Q: What is the target, and where does the binder sit?

A: It is a DUF4178 domain-containing protein from Nonlabens sp. The site is mostly strands, with many acidic side chains among aromatic ones and leucines.

Q: The target sequence is: MFWNKKNPDLNKLGLGTGLKTQKEKWTVTEISNYDWGVDGRSVEYLLTSGDGREAYLEVERFEGENEIYFSEVVPIERNILEQAIKDAGIIFKDINFELDEHYNGSFKNETLMTSWRPVESFLFYDLNEMMITIEVIENTKFQAFYGKEITENEIKF

The starting design, a helical 90-residue minibinder, is: MENPEIAFLRFLLALLRGDEEGAEEKQEKAKEAFKANGGKFPNKREMFEKVVEEYKVDRKRRKEIRKAVRKVLKEVKEELKEEKKKKKKR

Structure prediction before any mutation:
Amino acid sequence: MFWNKKNPDLNKLGLGTGLKTQKEKWTVTEISNYDWGVDGRSVEYLLTSGDGREAYLEVERFEGENEIYFSEVVPIERNILEQAIKDAGIIFKDINFELDEHYNGSFKNETLMTSWRPVESFLFYDLNEMMITIEVIENTKFQAFYGKEITENEIKF
Amino acid sequence: MENPEIAFLRFLLALLRGDEEGAEEKQEKAKEAFKANGGKFPNKREMFEKVVEEYKVDRKRRKEIRKAVRKVLKEVKEELKEEKKKKKKR
């Protein structure tokens, strides 16, 4: 009777952890933490595939439940991202995404051992629950992600 | 035909109170109002933000309500699209 846990704690994955999701095998190669204050905390894993593709797995825990997001960086020009925040909307691949969530917090890349830095996150959704996230770091650096929420059952170790 | 903003507010309040039957009833009324207004819903985000602030809605609950709202809007879009197909087939 020495069963391991079904799955590791998604909030405590380590560097080098292998996992499968979205029909691909990934390795955790960076770990970052976010502190959103009263809106909770999240951990973000950079996932690297065997052929060098990159994705992000973000795990947010609030009141005993995990919300899990899978995303990839998308190259959207800064001026378009700035306008999207101002308009509370963005059109991406001819699909309309509307701003639904906005958080202020702090971000630290634990693997690169950075300091905590201010971050804003803007979450835009289409009607099929696909998501564009715009992160603004230190009020100067913009990065966009395209992804969706996934379930724990979609992640295999 | 109910004003879309009022129908939406009533839907939000029913969701906030956890009244599943009341929320479904208000959802159908909101769908009817949105469809009658061509699927448009001005000020949706402003109204939601005011409700969230007034009632101190926590983050998890805000996300649940937003997902419910997007589901309604998706259903409205699909129903309007289906109605257009019927007109083309005529």

How much is known about the pair?

A: All structures and outcomes here are computed rather than measured, so experiments might disagree. Each step is compared with the parent sequence, the best design so far.

Q: Binder R70, on helix 4, forms salt bridges with target D100 and E129 and lies against Y125. Is R70→L a downgrade?

A: Yes, a large predicted downgrade, and it is discarded. The variant has no reliable placement, probably because leucine cannot pair with either acid.

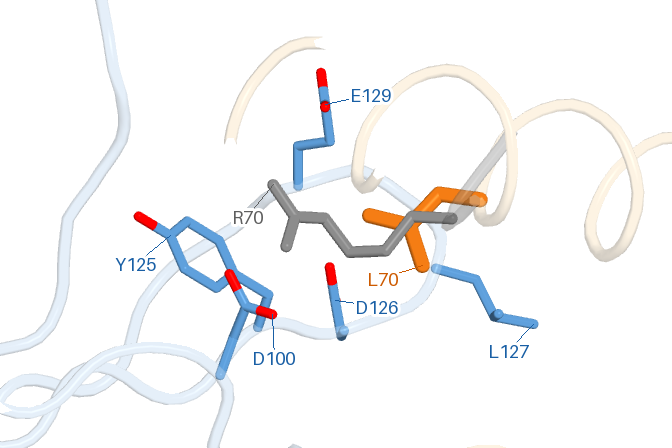
R70→L, with the old side chain gray, the new one orange, and target residues including D100, Y125 and E129 blue. Here and below, any dashes link polar atoms that lie close in one sampled model; the text follows the consensus of the predictions, so the two can differ.

Q: Binder D58, in a loop, sits near the like-charged target E63. Does D58→M disrupt association?

A: Yes, predicted association is severely disrupted, so D58 stays. No dependable pose emerges, and the contacts don't explain why removing a repulsion hurts.

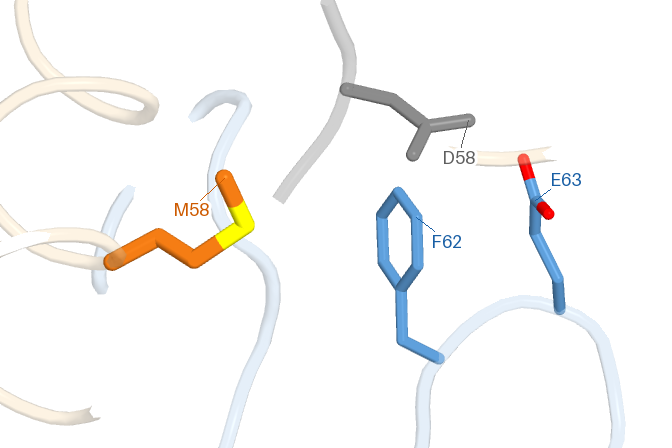
D58→M overlaid on the earlier pose, beside target F62 and E63.

Q: Binder R66, on helix 4, rests against target D100 and E101 and hydrogen-bonds to the D100 backbone. How does R66→E alter recognition?

A: Predicted recognition worsens, and the edit is dropped. The glutamate still touches D100, but both target acids probably repel it. Binder R62 also trades its salt bridge with target D39 for a hydrogen bond to the D100 backbone.

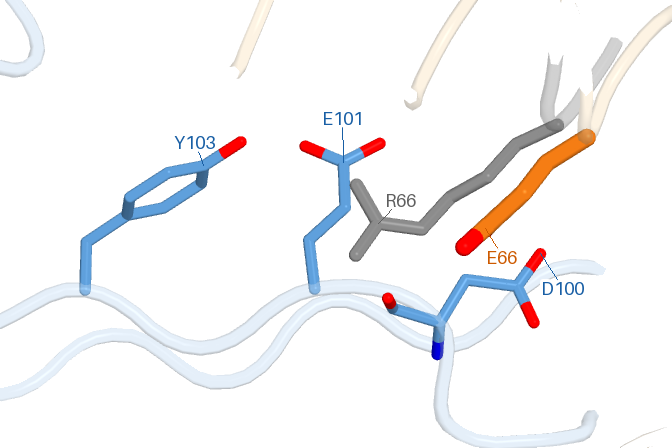
R66→E beside target D100, E101 and Y103.

Q: Binder K44, on helix 3, pairs with target E98. On helix 4, R59 bonds with target E60, E67 and Y103, while K60 meets target F62 and E65. Does K44→R/R59→W/K60→H make a better or worse binder?

A: A worse binder in the predictions, with no trustworthy pose, so none is kept. Losing two positive charges beside acids is a plausible cause, though this step cannot separate the edits.

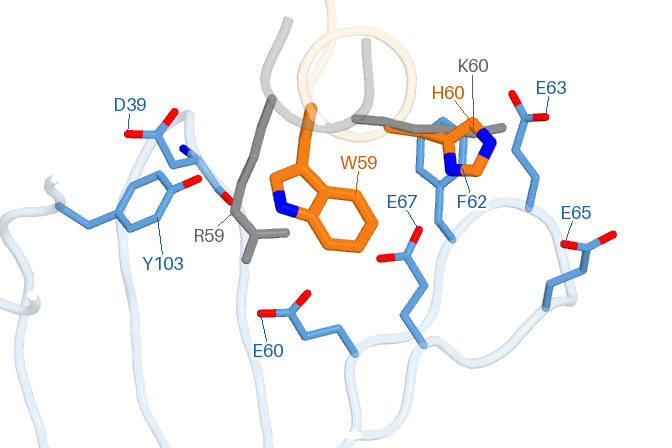
R59→W/K60→H near target E60, F62, E65, E67 and Y103.

Q: Is R66→G, removing the binder side chain that lies on target D100 and E101, an improvement over the parent sequence?

A: Yes, a predicted improvement, and it carries forward. Glycine only grazes D100. Binder R62 leaves target D39 for E101 and the D100 backbone, binder R45 reaches target A88, and binder K63 loses its bridge to target E67. Glycine may give its neighbours room without adding glutamate's repulsion.

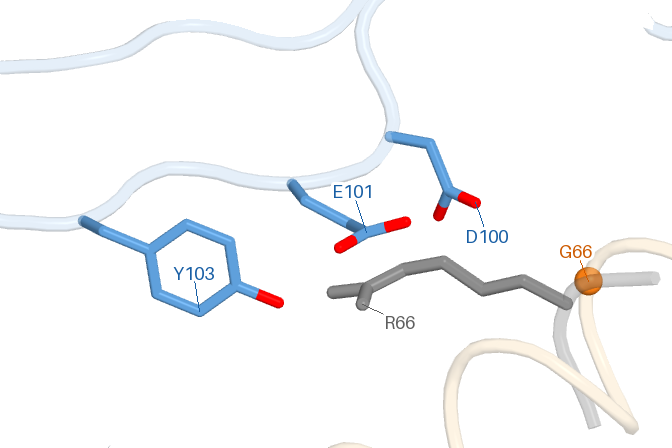
R66→G beside target D100, E101 and Y103.

Q: Binder R45, on helix 3, touches target A88 and L99 and hydrogen-bonds to the L99 backbone. Would dropping R45→F mean missing a better binder?

A: Yes, it is predicted to bind better and joins the parent sequence. The ring lies across target L99, D100 and E101. Binder F48 now meets D100 too, although R62 loses its hydrogen bond there. A broad, flat side chain seems to suit this stretch of strand.

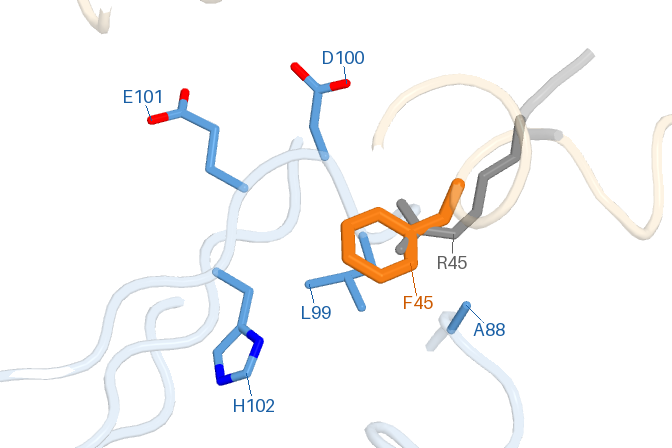
R45→F with target A88, L99, D100, E101 and H102.

Q: Binder K50, on helix 3, makes no lasting target contact. Should K50→E count as a downgrade?

A: No, the prediction is essentially a lateral move, and K50 stays. The glutamate also finds no partner, which probably explains why reversing the charge matters little.

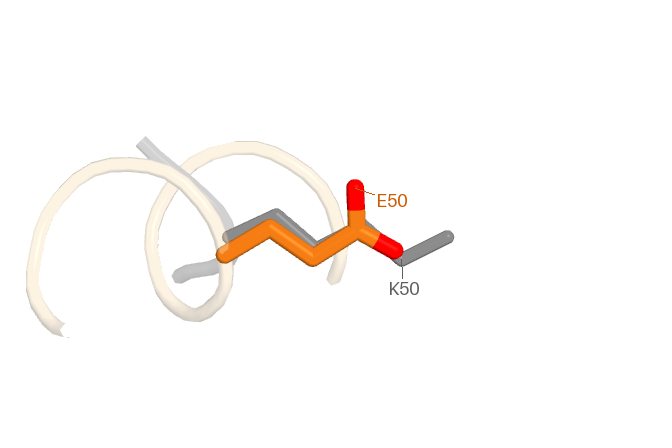
K50→E, with no target residue close enough to draw.

Q: Binder F45 covers target L99, D100 and E101. Does F45→E disrupt association?

A: Yes, modelled association suffers greatly, so F45 remains. Glutamate touches only target A88 and L99. It likely both sacrifices the ring's packing and brings negative charge to an acidic strand.

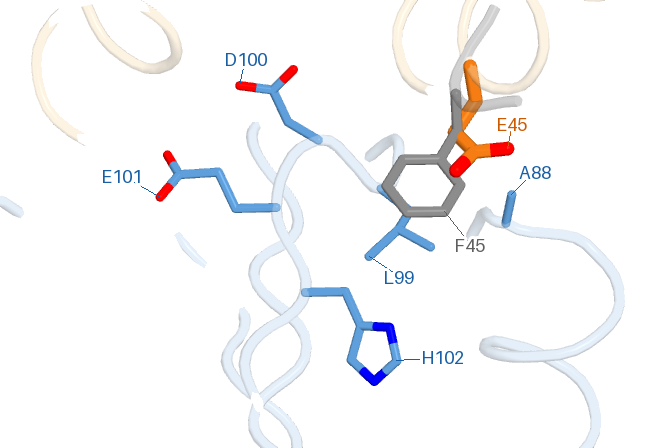
F45→E with target A88, L99, D100 and E101.

Q: Binder L73, on helix 4, just brushes target E98 and L127. How does L73→M alter recognition?

A: Predicted recognition is essentially unchanged, and L73 stays. Methionine settles against L127 and binder R62 regains its bond to the target D100 backbone, but these contacts apparently add little.

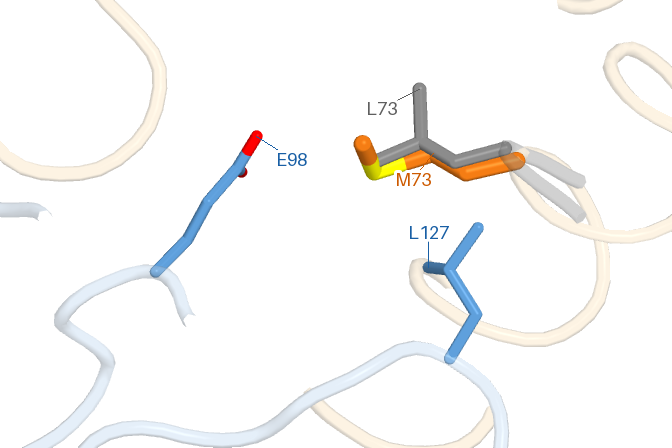
L73→M near target E98 and L127.

Q: Binder R70 still bridges target D100 and E129 and leans on Y125. Does R70→N give a better or worse binder?

A: A far worse binder by prediction, with no reliable pose, so R70 stays. Asparagine is polar but short and neutral. Taken with leucine, this suggests the position needs positive charge and reach.

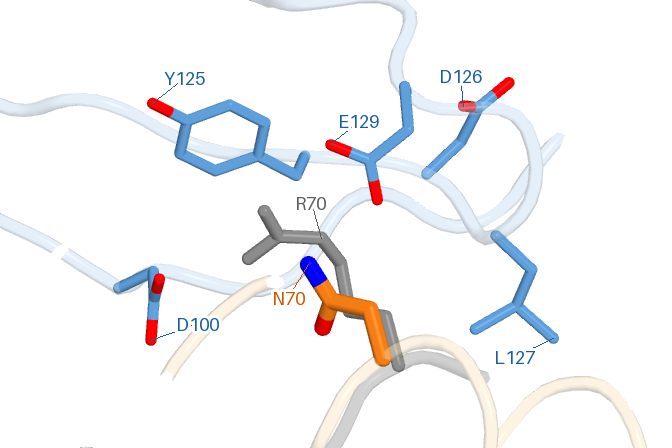
R70→N overlaid on the earlier pose, near target D100, Y125 and E129.

Q: Binder Q27, on helix 2, has no steady partner, E49 on helix 3 grazes target D100, and R59 pairs with target E60 and touches Y103. Is Q27→G/E49→Q/R59→K an improvement?

A: Yes, a computed improvement, and all three carry forward. K59 keeps the arginine's contacts and adds target D39, while G27 and Q49 make no lasting contact. Lysine may fit better, or removing an acid near D100 may help, but no edit can be credited alone.

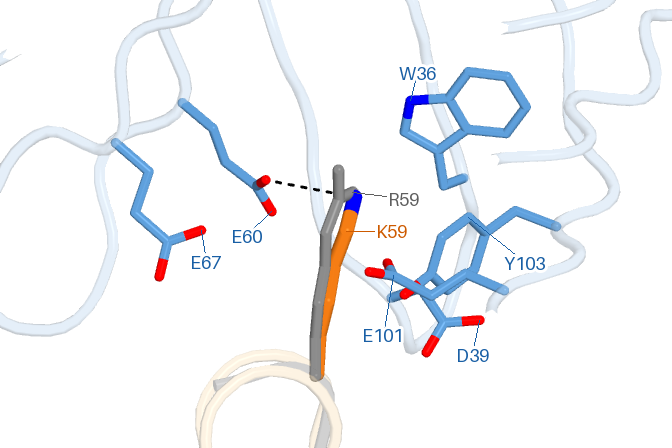
R59→K among target W36, D39, E60 and Y103.

Q: Binder E53, on helix 3, has no regular contact with the target. Would skipping E53→S mean missing a better binder?

A: No, drop it, since predicted binding declines. Serine has no partner either, yet binder F45 loses target E101 and binder R62 loses target Y103. The effect looks indirect, perhaps because serine supports a helix less well.

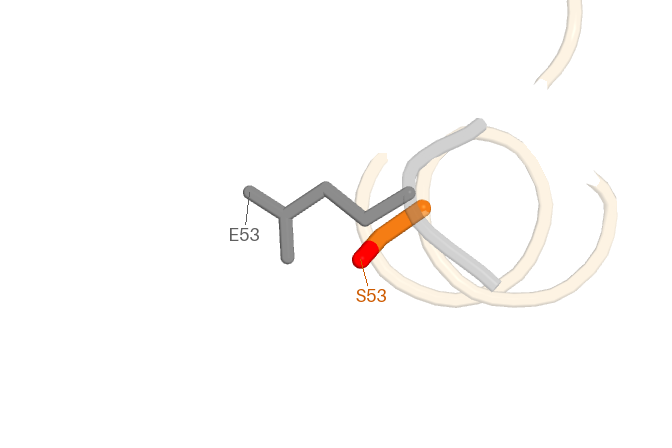
E53→S, with no target residue near enough to show.

Q: Binder L16, on helix 1, has no steady target contact. On helix 4, K63 pairs with target E101 and hydrogen-bonds to Y125, while L73 brushes target E98 and L127. Is L16→V/K63→I/L73→M a downgrade?

A: Yes, a predicted downgrade, so the parent sequence stands. V16 finds no partner, M73 meets target L127, and I63 only skims target Y69, E101 and Y103. Binder R62 also loses its packing on E101 and Y103. Since L73→M alone is neutral in an earlier step, losing the lysine's bonds is the likeliest cause, though L16→V may contribute.

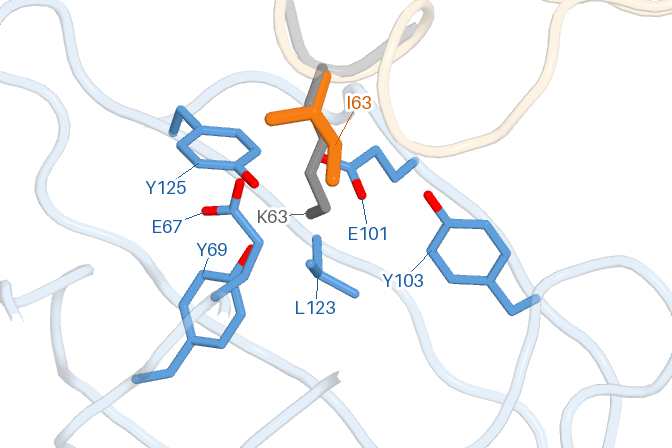
K63→I among target Y69, E101, Y103 and Y125.

Q: Binder F45 now spans target L99 through H102. Does F45→L disrupt association?

A: Yes, predicted association weakens, and F45 is retained. Leucine reaches only L99, which suggests that hydrophobicity without the ring's breadth is not enough.

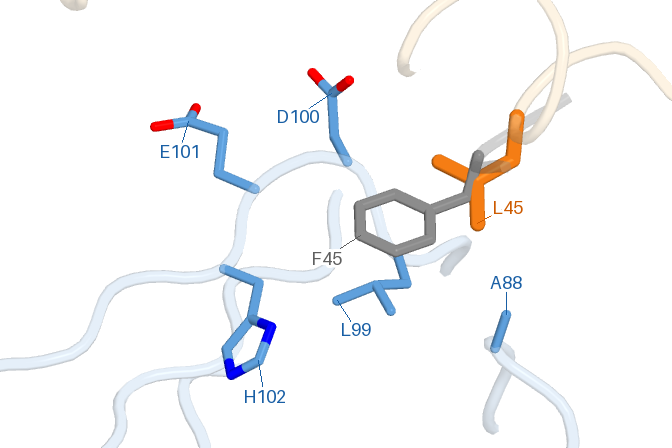
F45→L with target L99, D100, E101 and H102.

Q: Binder K44 lies against target E98 in a salt bridge. How does K44→R alter recognition?

A: Modelled recognition is about the same, and K44 stays. Arginine bridges both target E98 and D100, so either positive residue seems adequate. This hints that the loss with K44→R/R59→W/K60→H comes from its helix 4 edits.

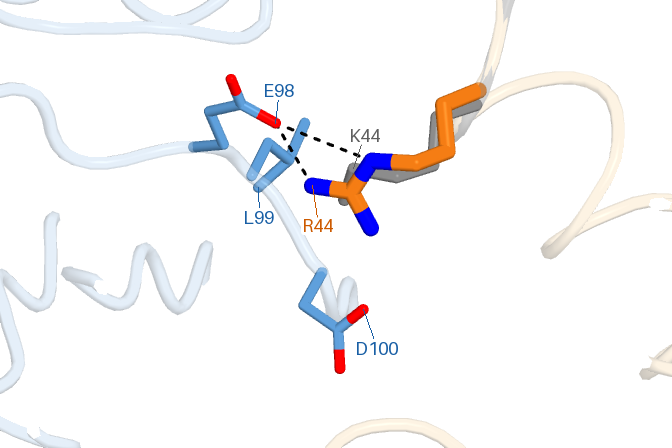
K44→R beside target E98, L99 and D100.

Q: Which design is best overall?

A: The one carrying Q27→G/R45→F/E49→Q/R59→K/R66→G, which has a confidently modelled interface and is predicted to bind far better than the start. Its sequence is: MENPEIAFLRFLLALLRGDEEGAEEKGEKAKEAFKANGGKFPNKFEMFQKVVEEYKVDKKRRKEIGKAVRKVLKEVKEELKEEKKKKKKR

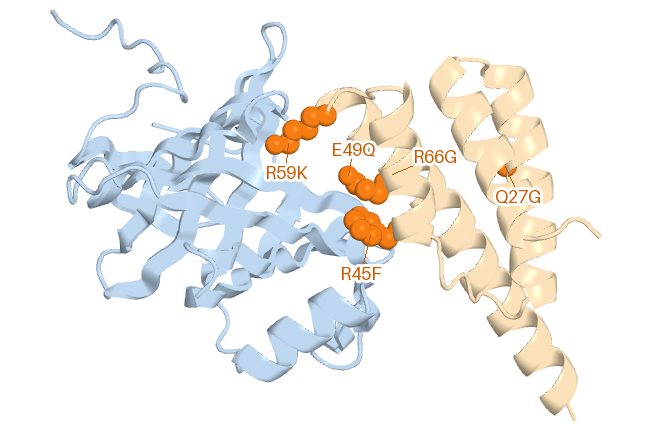
The final complex, with the target pale blue, the binder pale orange, and side chains that differ from the start as orange spheres.

Q: What does this target want from a binder?

A: The predictions favor long, positive side chains along helix 4. Binder R70 pairs with target D100 and E129, K59 with target E60, K63 with target E101, and K67, which no step edits, with target E149. On helix 3, they favor lysine or arginine at 44 facing target E98, and phenylalanine at 45 across target L99 to H102. At binder position 66, glycine does better than arginine or glutamate.

They disfavor acids at binder positions 45 and 66, leucine at 45, and neutral replacements at 70, and probably at 59 and 63, where the evidence comes from combined edits. They also favor keeping binder D58 and E53, although neither has a steady bond to the target.